User: The target is an Hpt domain-containing protein from Balneolaceae: MLKLDLSYLEDITGGDAEVIQEMLILFIEDIPQQISEIKEAIQGNNLEEMASHAHKLKPTLQYVGLSEAYEIVKNLEQIGKSGEGKENVKELFQKLERNSEEFMPVLKSHASSLD
The starting design is a 70-residue minibinder: QEKKVSEEDKEKFKRIFEKYAKTHGRFSPIAYRIYLKVAGSGSLERFKAFLKFFLDFSDDPEVLELFESF

A model of the two together, with the target as the first chain:
Amino acid sequence: MLKLDLSYLEDITGGDAEVIQEMLILFIEDIPQQISEIKEAIQGNNLEEMASHAHKLKPTLQYVGLSEAYEIVKNLEQIGKSGEGKENVKELFQKLERNSEEFMPVLKSHASSLD
Amino acid sequence: QEKKVSEEDKEKFKRIFEKYAKTHGRFSPIAYRIYLKVAGSGSLERFKAFLKFFLDFSDDPEVLELFESF
Repeated sequence: MLKLDLSYLEDITGGDAEVIQEMLILFIEDIPQQISEIKEAIQGNNLEEMASHAHKLKPTLQYVGLSEAYEIVKNLEQIGKSGEGKENVKELFQKLERNSEEFMPVLKSHASSLD
Repeated sequence: QEKKVSEEDKEKFKRIFEKYAKTHGRFSPIAYRIYLKVAGSGSLERFKAFLKFFLDFSDDPEVLELFESF
């Protein structure tokens, strides 16, 4: 069900497992920070800030093939930019949190397996 | 034949990267190691892919200009 796609990272690194592992470690650190920033922006009713942090998280999710999480943050970004669909923000963020509880162990396990 | 990245292009990016590294701490060591791999390969295709990766995380207009020059 939840599956990583590292083909782009493999292409740009030449398949260097050590460099891929370092990138995954960076992403593992960054993802919770950006999710926390999105949460704080929502709590403060700052849709512009929510869109900004969602925007920053998009390439990270795309580069590891987390397509469900990518679509969620893309929707949050679009809501923050347009102002349309504000009523869906809380549900979308809760989905993001649940999705991250599934994908973070997968990322960590994969990074550990590259040793 | 596949085009190679010129030494001038490599130097342009190296100078941009060195300025960027002073202001974007945790991303910089990884980006630099990817750059070394790509520059060592000489592949224009890989170099452009790296520039795209860098733009996704940095949004640097000098890198954008370099990317578009190819």
What is the site like?

Expert: It is mostly helical. Target residues including Tyr8, Ile12, Val19, Met23, Leu26, Phe27, Pro59 and Tyr63 offer nonpolar surface, alongside His55 and the acidic Asp11, Asp16, Glu22 and Glu29. All structures and binding effects here are computed, not measured.

User: What does I30M do in the binder's helix 2?

Expert: Predicted affinity is about the same. Neither the starting design, our parent, nor this variant has a reliable placement on the target, so their contacts cannot be compared.

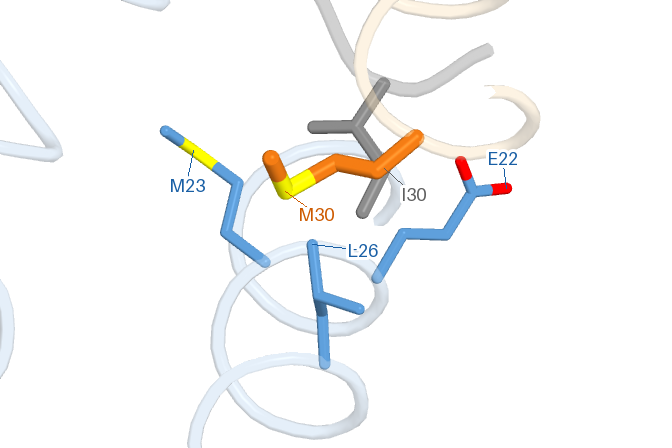
I30M with target Glu22, Met23 and Leu26; close-ups show the old side chain gray, the new one orange and target residues blue. Dashes in these pictures mark polar contacts in a single prediction; the description keeps to bonds found in a majority of the models.

User: And F57E, in helix 3?

Expert: It is predicted to diminish binding. An aromatic ring gives way to a charge, but the docking is too uncertain to supply an explanation.

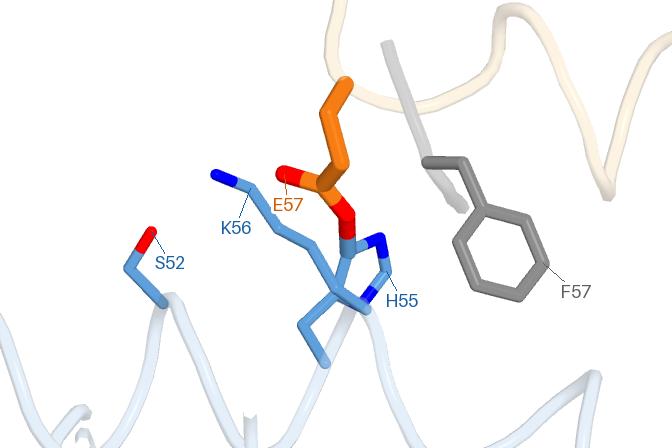
F57E with target Ser52, His55 and Lys56, the old binder overlaid on the new pose.

User: What about R26W, in helix 2?

Expert: Predicted affinity is essentially unchanged, and with tryptophan the binder's position remains unresolved.

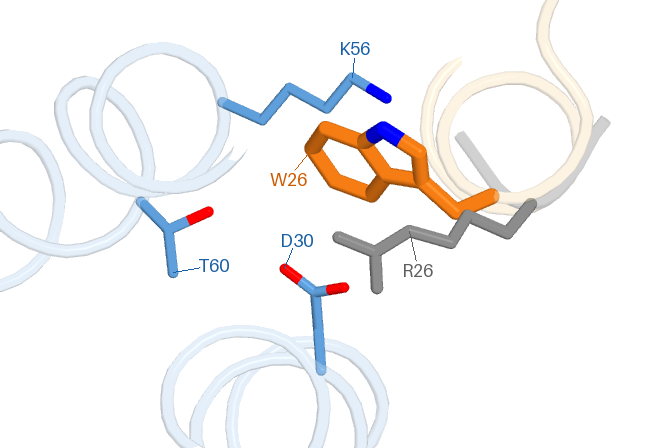
R26W with target Asp30, Lys56 and Thr60, the old binder overlaid on the new pose.

User: A49M, in helix 3?

Expert: Predicted affinity stays about level. The longer nonpolar side chain brings no trustworthy binding mode.

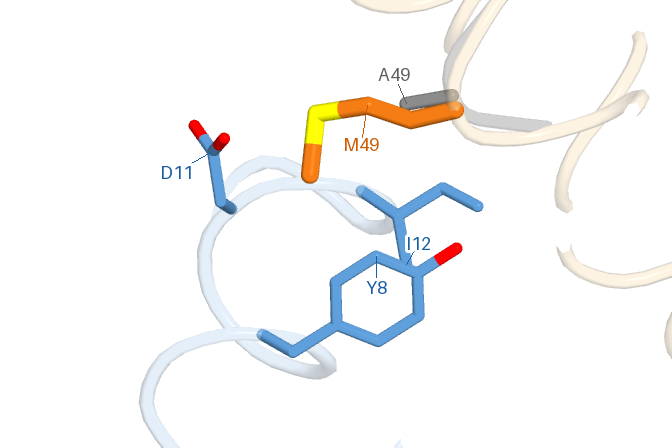
A49M with target Tyr8, Asp11 and Ile12.

User: How does R33N fare in helix 2?

Expert: It leaves predicted affinity much the same. Binder Asn33 only grazes target Glu22, and the starting design remains the parent.

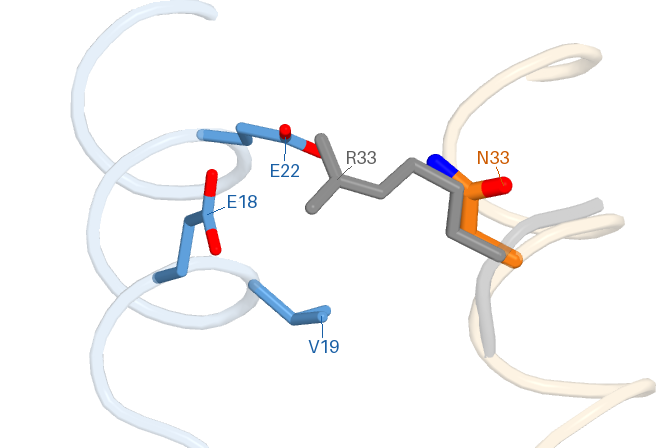
R33N with target Glu18, Val19 and Glu22.

User: And F53V, in helix 3?

Expert: Predicted affinity is lower. Valine offers less nonpolar surface, which may matter, though neither design docks convincingly.

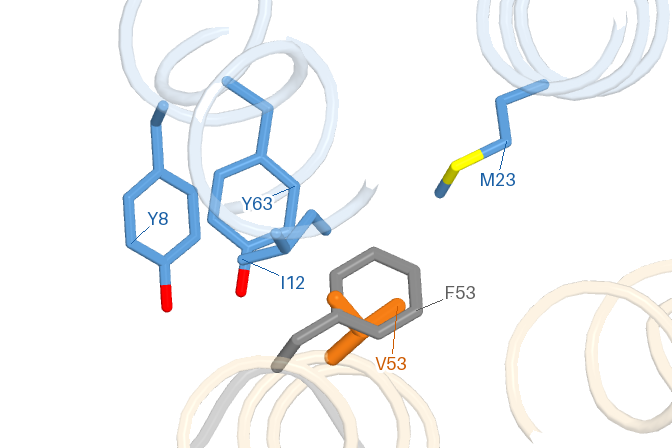
F53V with target Tyr8, Ile12, Met23 and Tyr63.

User: What about I34E, in helix 2?

Expert: This mutation is predicted to diminish binding. The position may need a nonpolar side chain, but there are no dependable contacts to check.

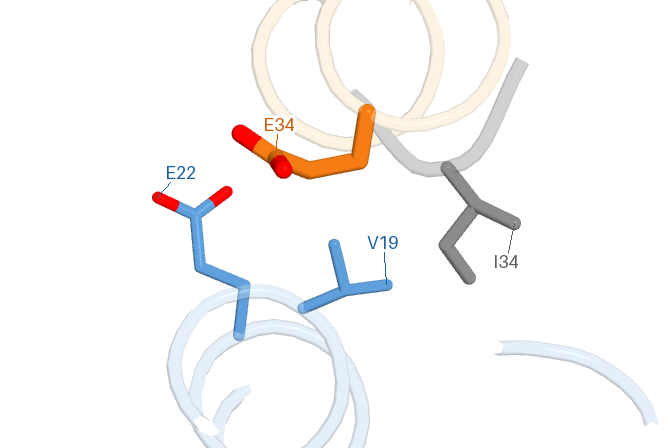
I34E with target Val19 and Glu22, the old binder overlaid on the new pose.

User: P29I, in the same helix?

Expert: Predicted affinity is far higher, and this variant becomes the parent. The binder now has a defined placement, yet its Ile29 makes no consistent contact with the target, so the effect is presumably indirect. Proline restricts the backbone and lacks an amide hydrogen, and replacing it may let helix 2 present its other side chains better.

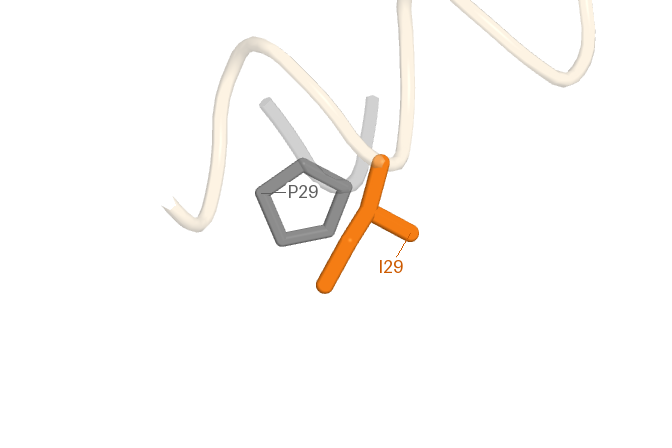
P29I, with no target residue near enough to draw.

User: What does F57Q do on this parent?

Expert: It is predicted to diminish binding sharply. Binder Phe57 rests against target Phe27, Pro59, Thr60 and Tyr63, whereas with glutamine the docking becomes uncertain. This largely nonpolar patch probably needs a hydrophobic partner, which also fits F57E.

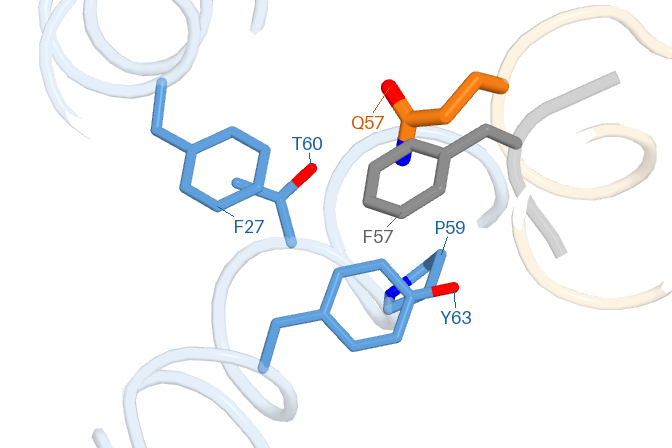
F57Q with target Phe27, Pro59, Thr60 and Tyr63.

User: And R33K?

Expert: It is predicted to boost binding and joins P29I in the parent. Binder Arg33 forms salt bridges with target Glu18 and Glu22; lysine keeps the Glu22 bridge and lies against target Val19. Its slimmer side chain may fit better while retaining the positive charge.

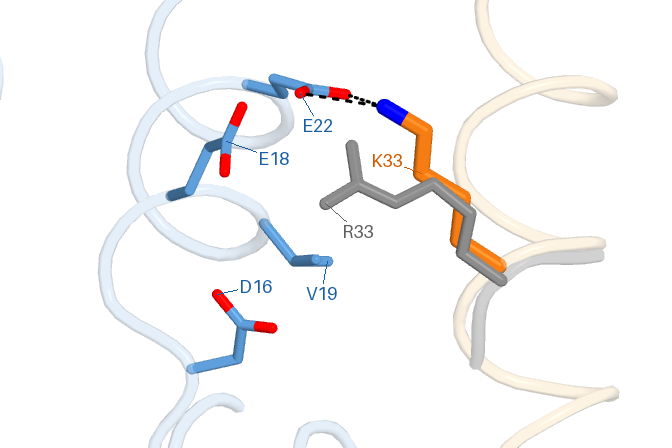
R33K with target Asp16, Glu18, Val19 and Glu22.

User: What about D59L, in a binder loop?

Expert: Predicted affinity is much lower. Binder Asp59 hydrogen-bonds to target His55, which leucine merely brushes. Elsewhere, binder Arg46 gains a hydrogen bond to the backbone of target Asp11, and binder Asp56 meets target Pro59, but these apparently cannot offset the lost polar pairing.

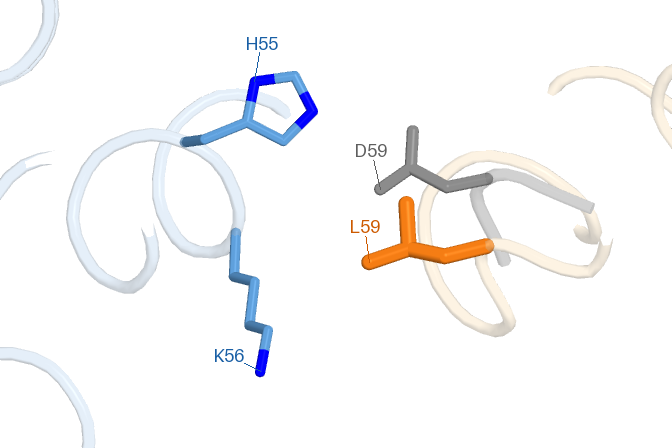
D59L with target His55 and Lys56.

User: How does F53L fare?

Expert: It is predicted to diminish binding greatly. Binder Phe53 nestles among target Ile12, Met23 and Tyr63, while the leucine variant cannot be placed reliably. Hydrophobicity alone seems insufficient here.

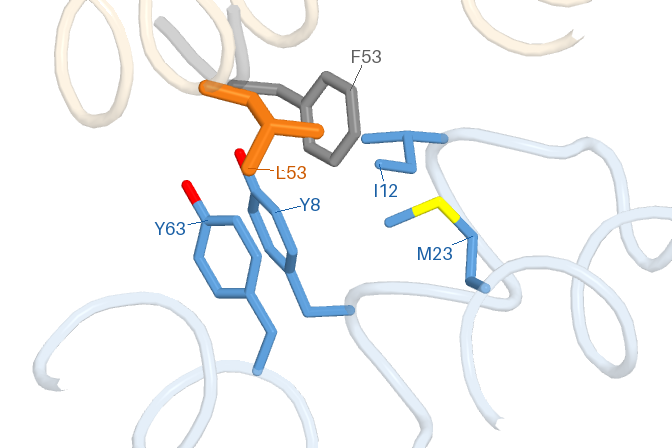
F53L with target Tyr8, Ile12, Met23 and Tyr63, the variant overlaid on the parent's pose.

User: And F53W?

Expert: Predicted affinity is far lower. Tryptophan keeps phenylalanine's partners and adds target Tyr8. Binder Ile34 also reaches target Met23, and the backbone of binder Ala49 hydrogen-bonds to target Tyr8. These gains do not explain the result; perhaps the larger ring strains the fit.

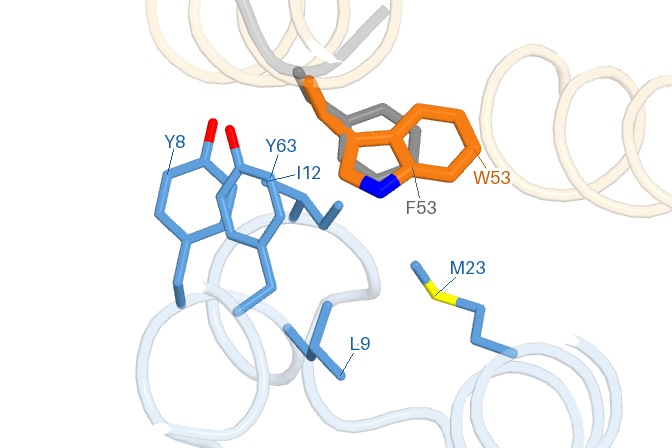
F53W with target Tyr8, Leu9, Ile12, Met23 and Tyr63.

User: What does R26E do?

Expert: This mutation is predicted to diminish binding severely. Binder Arg26 lies along target Leu26 and forms a salt bridge with target Glu29. Glutamate puts a negative charge beside that acid, probably turning attraction into repulsion.

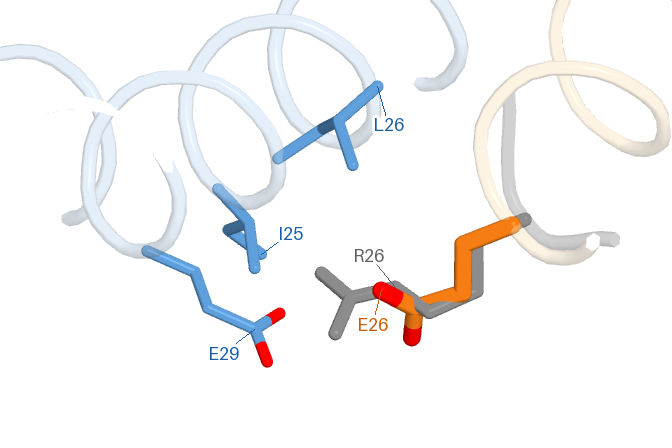
R26E with target Ile25, Leu26 and Glu29.

User: And R26S?

Expert: Predicted affinity is again far lower. Serine loses the salt bridge and scarcely reaches target Leu26. Since serine is neutral, avoiding repulsion seems not to be enough: arginine's reach and charge likely contribute in this parent.

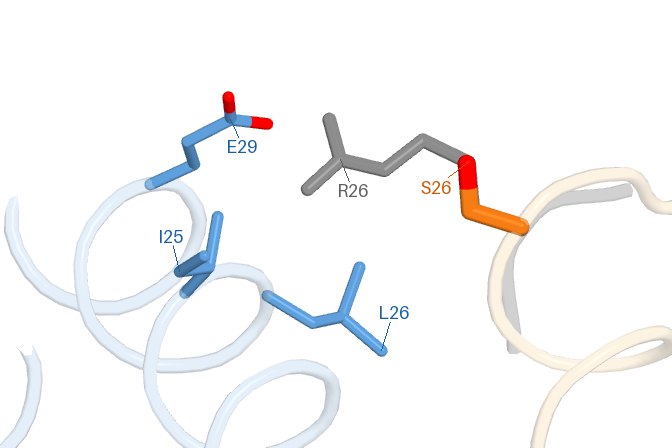
R26S with target Ile25, Leu26 and Glu29.

User: What about F53I?

Expert: Predicted affinity is much lower. Without the ring against target Ile12, Met23 and Tyr63, the binder has no clear placement. Like valine, isoleucine branches near the backbone and may fill this space poorly.

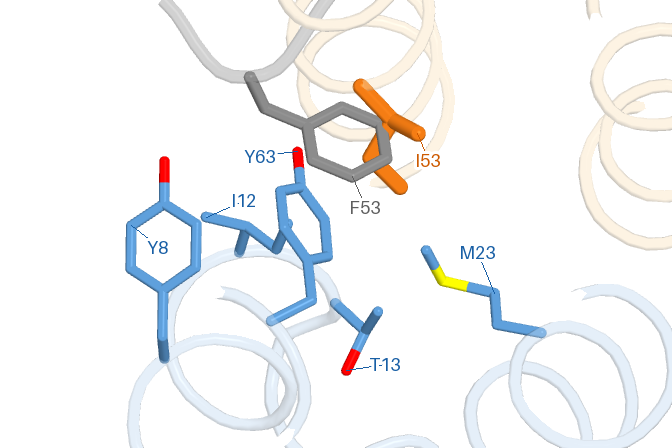
F53I with target Tyr8, Ile12, Thr13, Met23 and Tyr63.

User: K37R, in helix 2?

Expert: It is predicted to diminish binding. Binder Lys37 sits against target Asp16 in a salt bridge, whereas arginine instead hydrogen-bonds to the backbone of target Thr13. The charge is conserved, but the geometry seems less suited to the pairing.

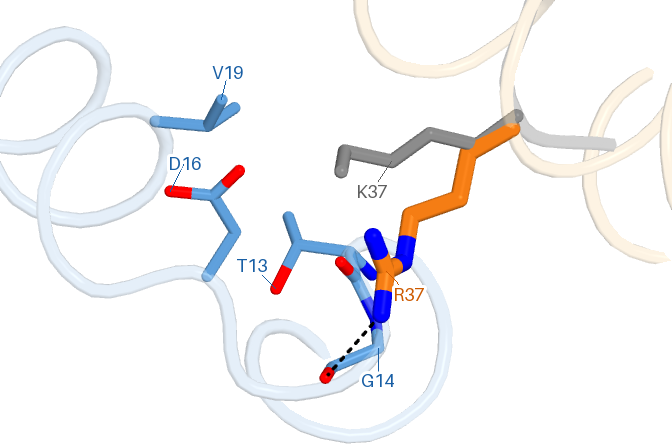
K37R with target Thr13, Gly14, Asp16 and Val19.

User: How does A49K fare?

Expert: Predicted affinity is higher, making this variant the parent. Binder Ala49 only skims target Tyr8. Lysine leans on that residue, hydrogen-bonds to it through the binder backbone and forms a salt bridge with target Asp11. Binder Phe27, Lys37 and Val38 also gain contacts with target Met23, Thr13 and Ile12, respectively. The charge may be what A49M lacks, although that variant has a different parent.

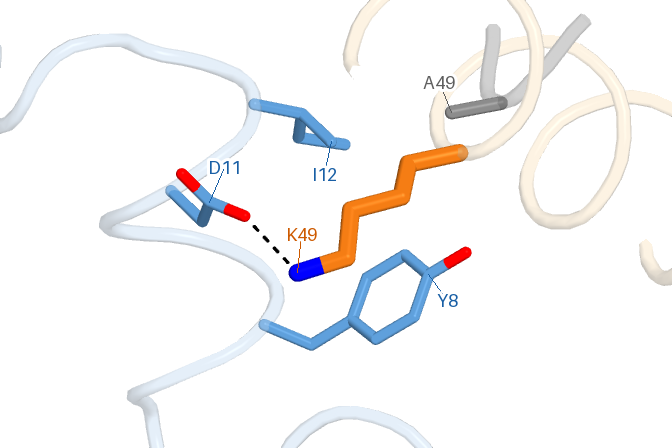
A49K with target Tyr8, Asp11 and Ile12.

User: What does F53L do with binder Lys49 present?

Expert: It is still predicted to diminish binding sharply. Binder Phe53 here touches target Leu9, Ile12, Met23 and Tyr63, of which leucine keeps only Tyr63. Binder Ile34 gains target Met23, but binder Phe27 and Val38 lose target Met23 and Ile12, suggesting that the ring also supports neighboring contacts.

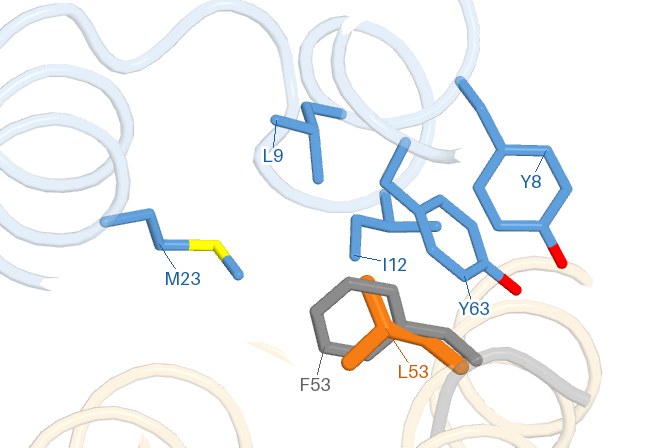
F53L with target Tyr8, Leu9, Ile12, Met23 and Tyr63.

User: Which design is best overall?

Expert: The one carrying P29I, R33K and A49K: QEKKVSEEDKEKFKRIFEKYAKTHGRFSIIAYKIYLKVAGSGSLERFKKFLKFFLDFSDDPEVLELFESF
Its predicted affinity is far higher than the starting design's, and its interface is modelled with confidence.

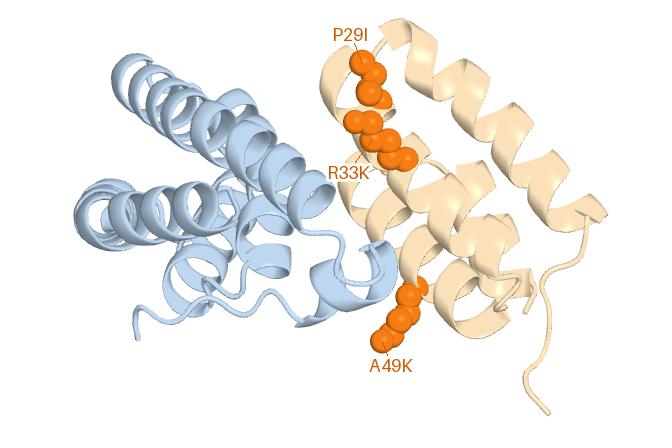
The final complex, with the target pale blue, the binder pale orange and side chains that differ from the start as orange spheres.

User: What does this target want from a binder?

Expert: The predictions favor a hydrophobic center built from helices 2 and 3. Binder Phe53 fits among target Leu9, Ile12, Met23 and Tyr63, while binder Phe57 covers target Phe27, Pro59, Thr60 and Tyr63. Binder Phe27, Ile30, Ile34 and Val38 extend this surface across target Ile12, Val19, Met23 and Leu26. Isoleucine in place of proline at binder position 29 appears to help indirectly.

Around that center, they favor positive side chains facing the target's acids: binder Arg26, Lys33, Lys37 and Lys49 pair with target Glu29, Glu22, Asp16 and Asp11, respectively. Binder Asp56 and Asp59 add hydrogen bonds to target Tyr63 and His55.

On the binder, the predictions disfavor aliphatic residues or tryptophan at 53, polar residues at 57, glutamate at 34, glutamate or serine at 26, and leucine at 59. Even swaps that preserve charge matter, with lysine preferred over arginine at both 33 and 37.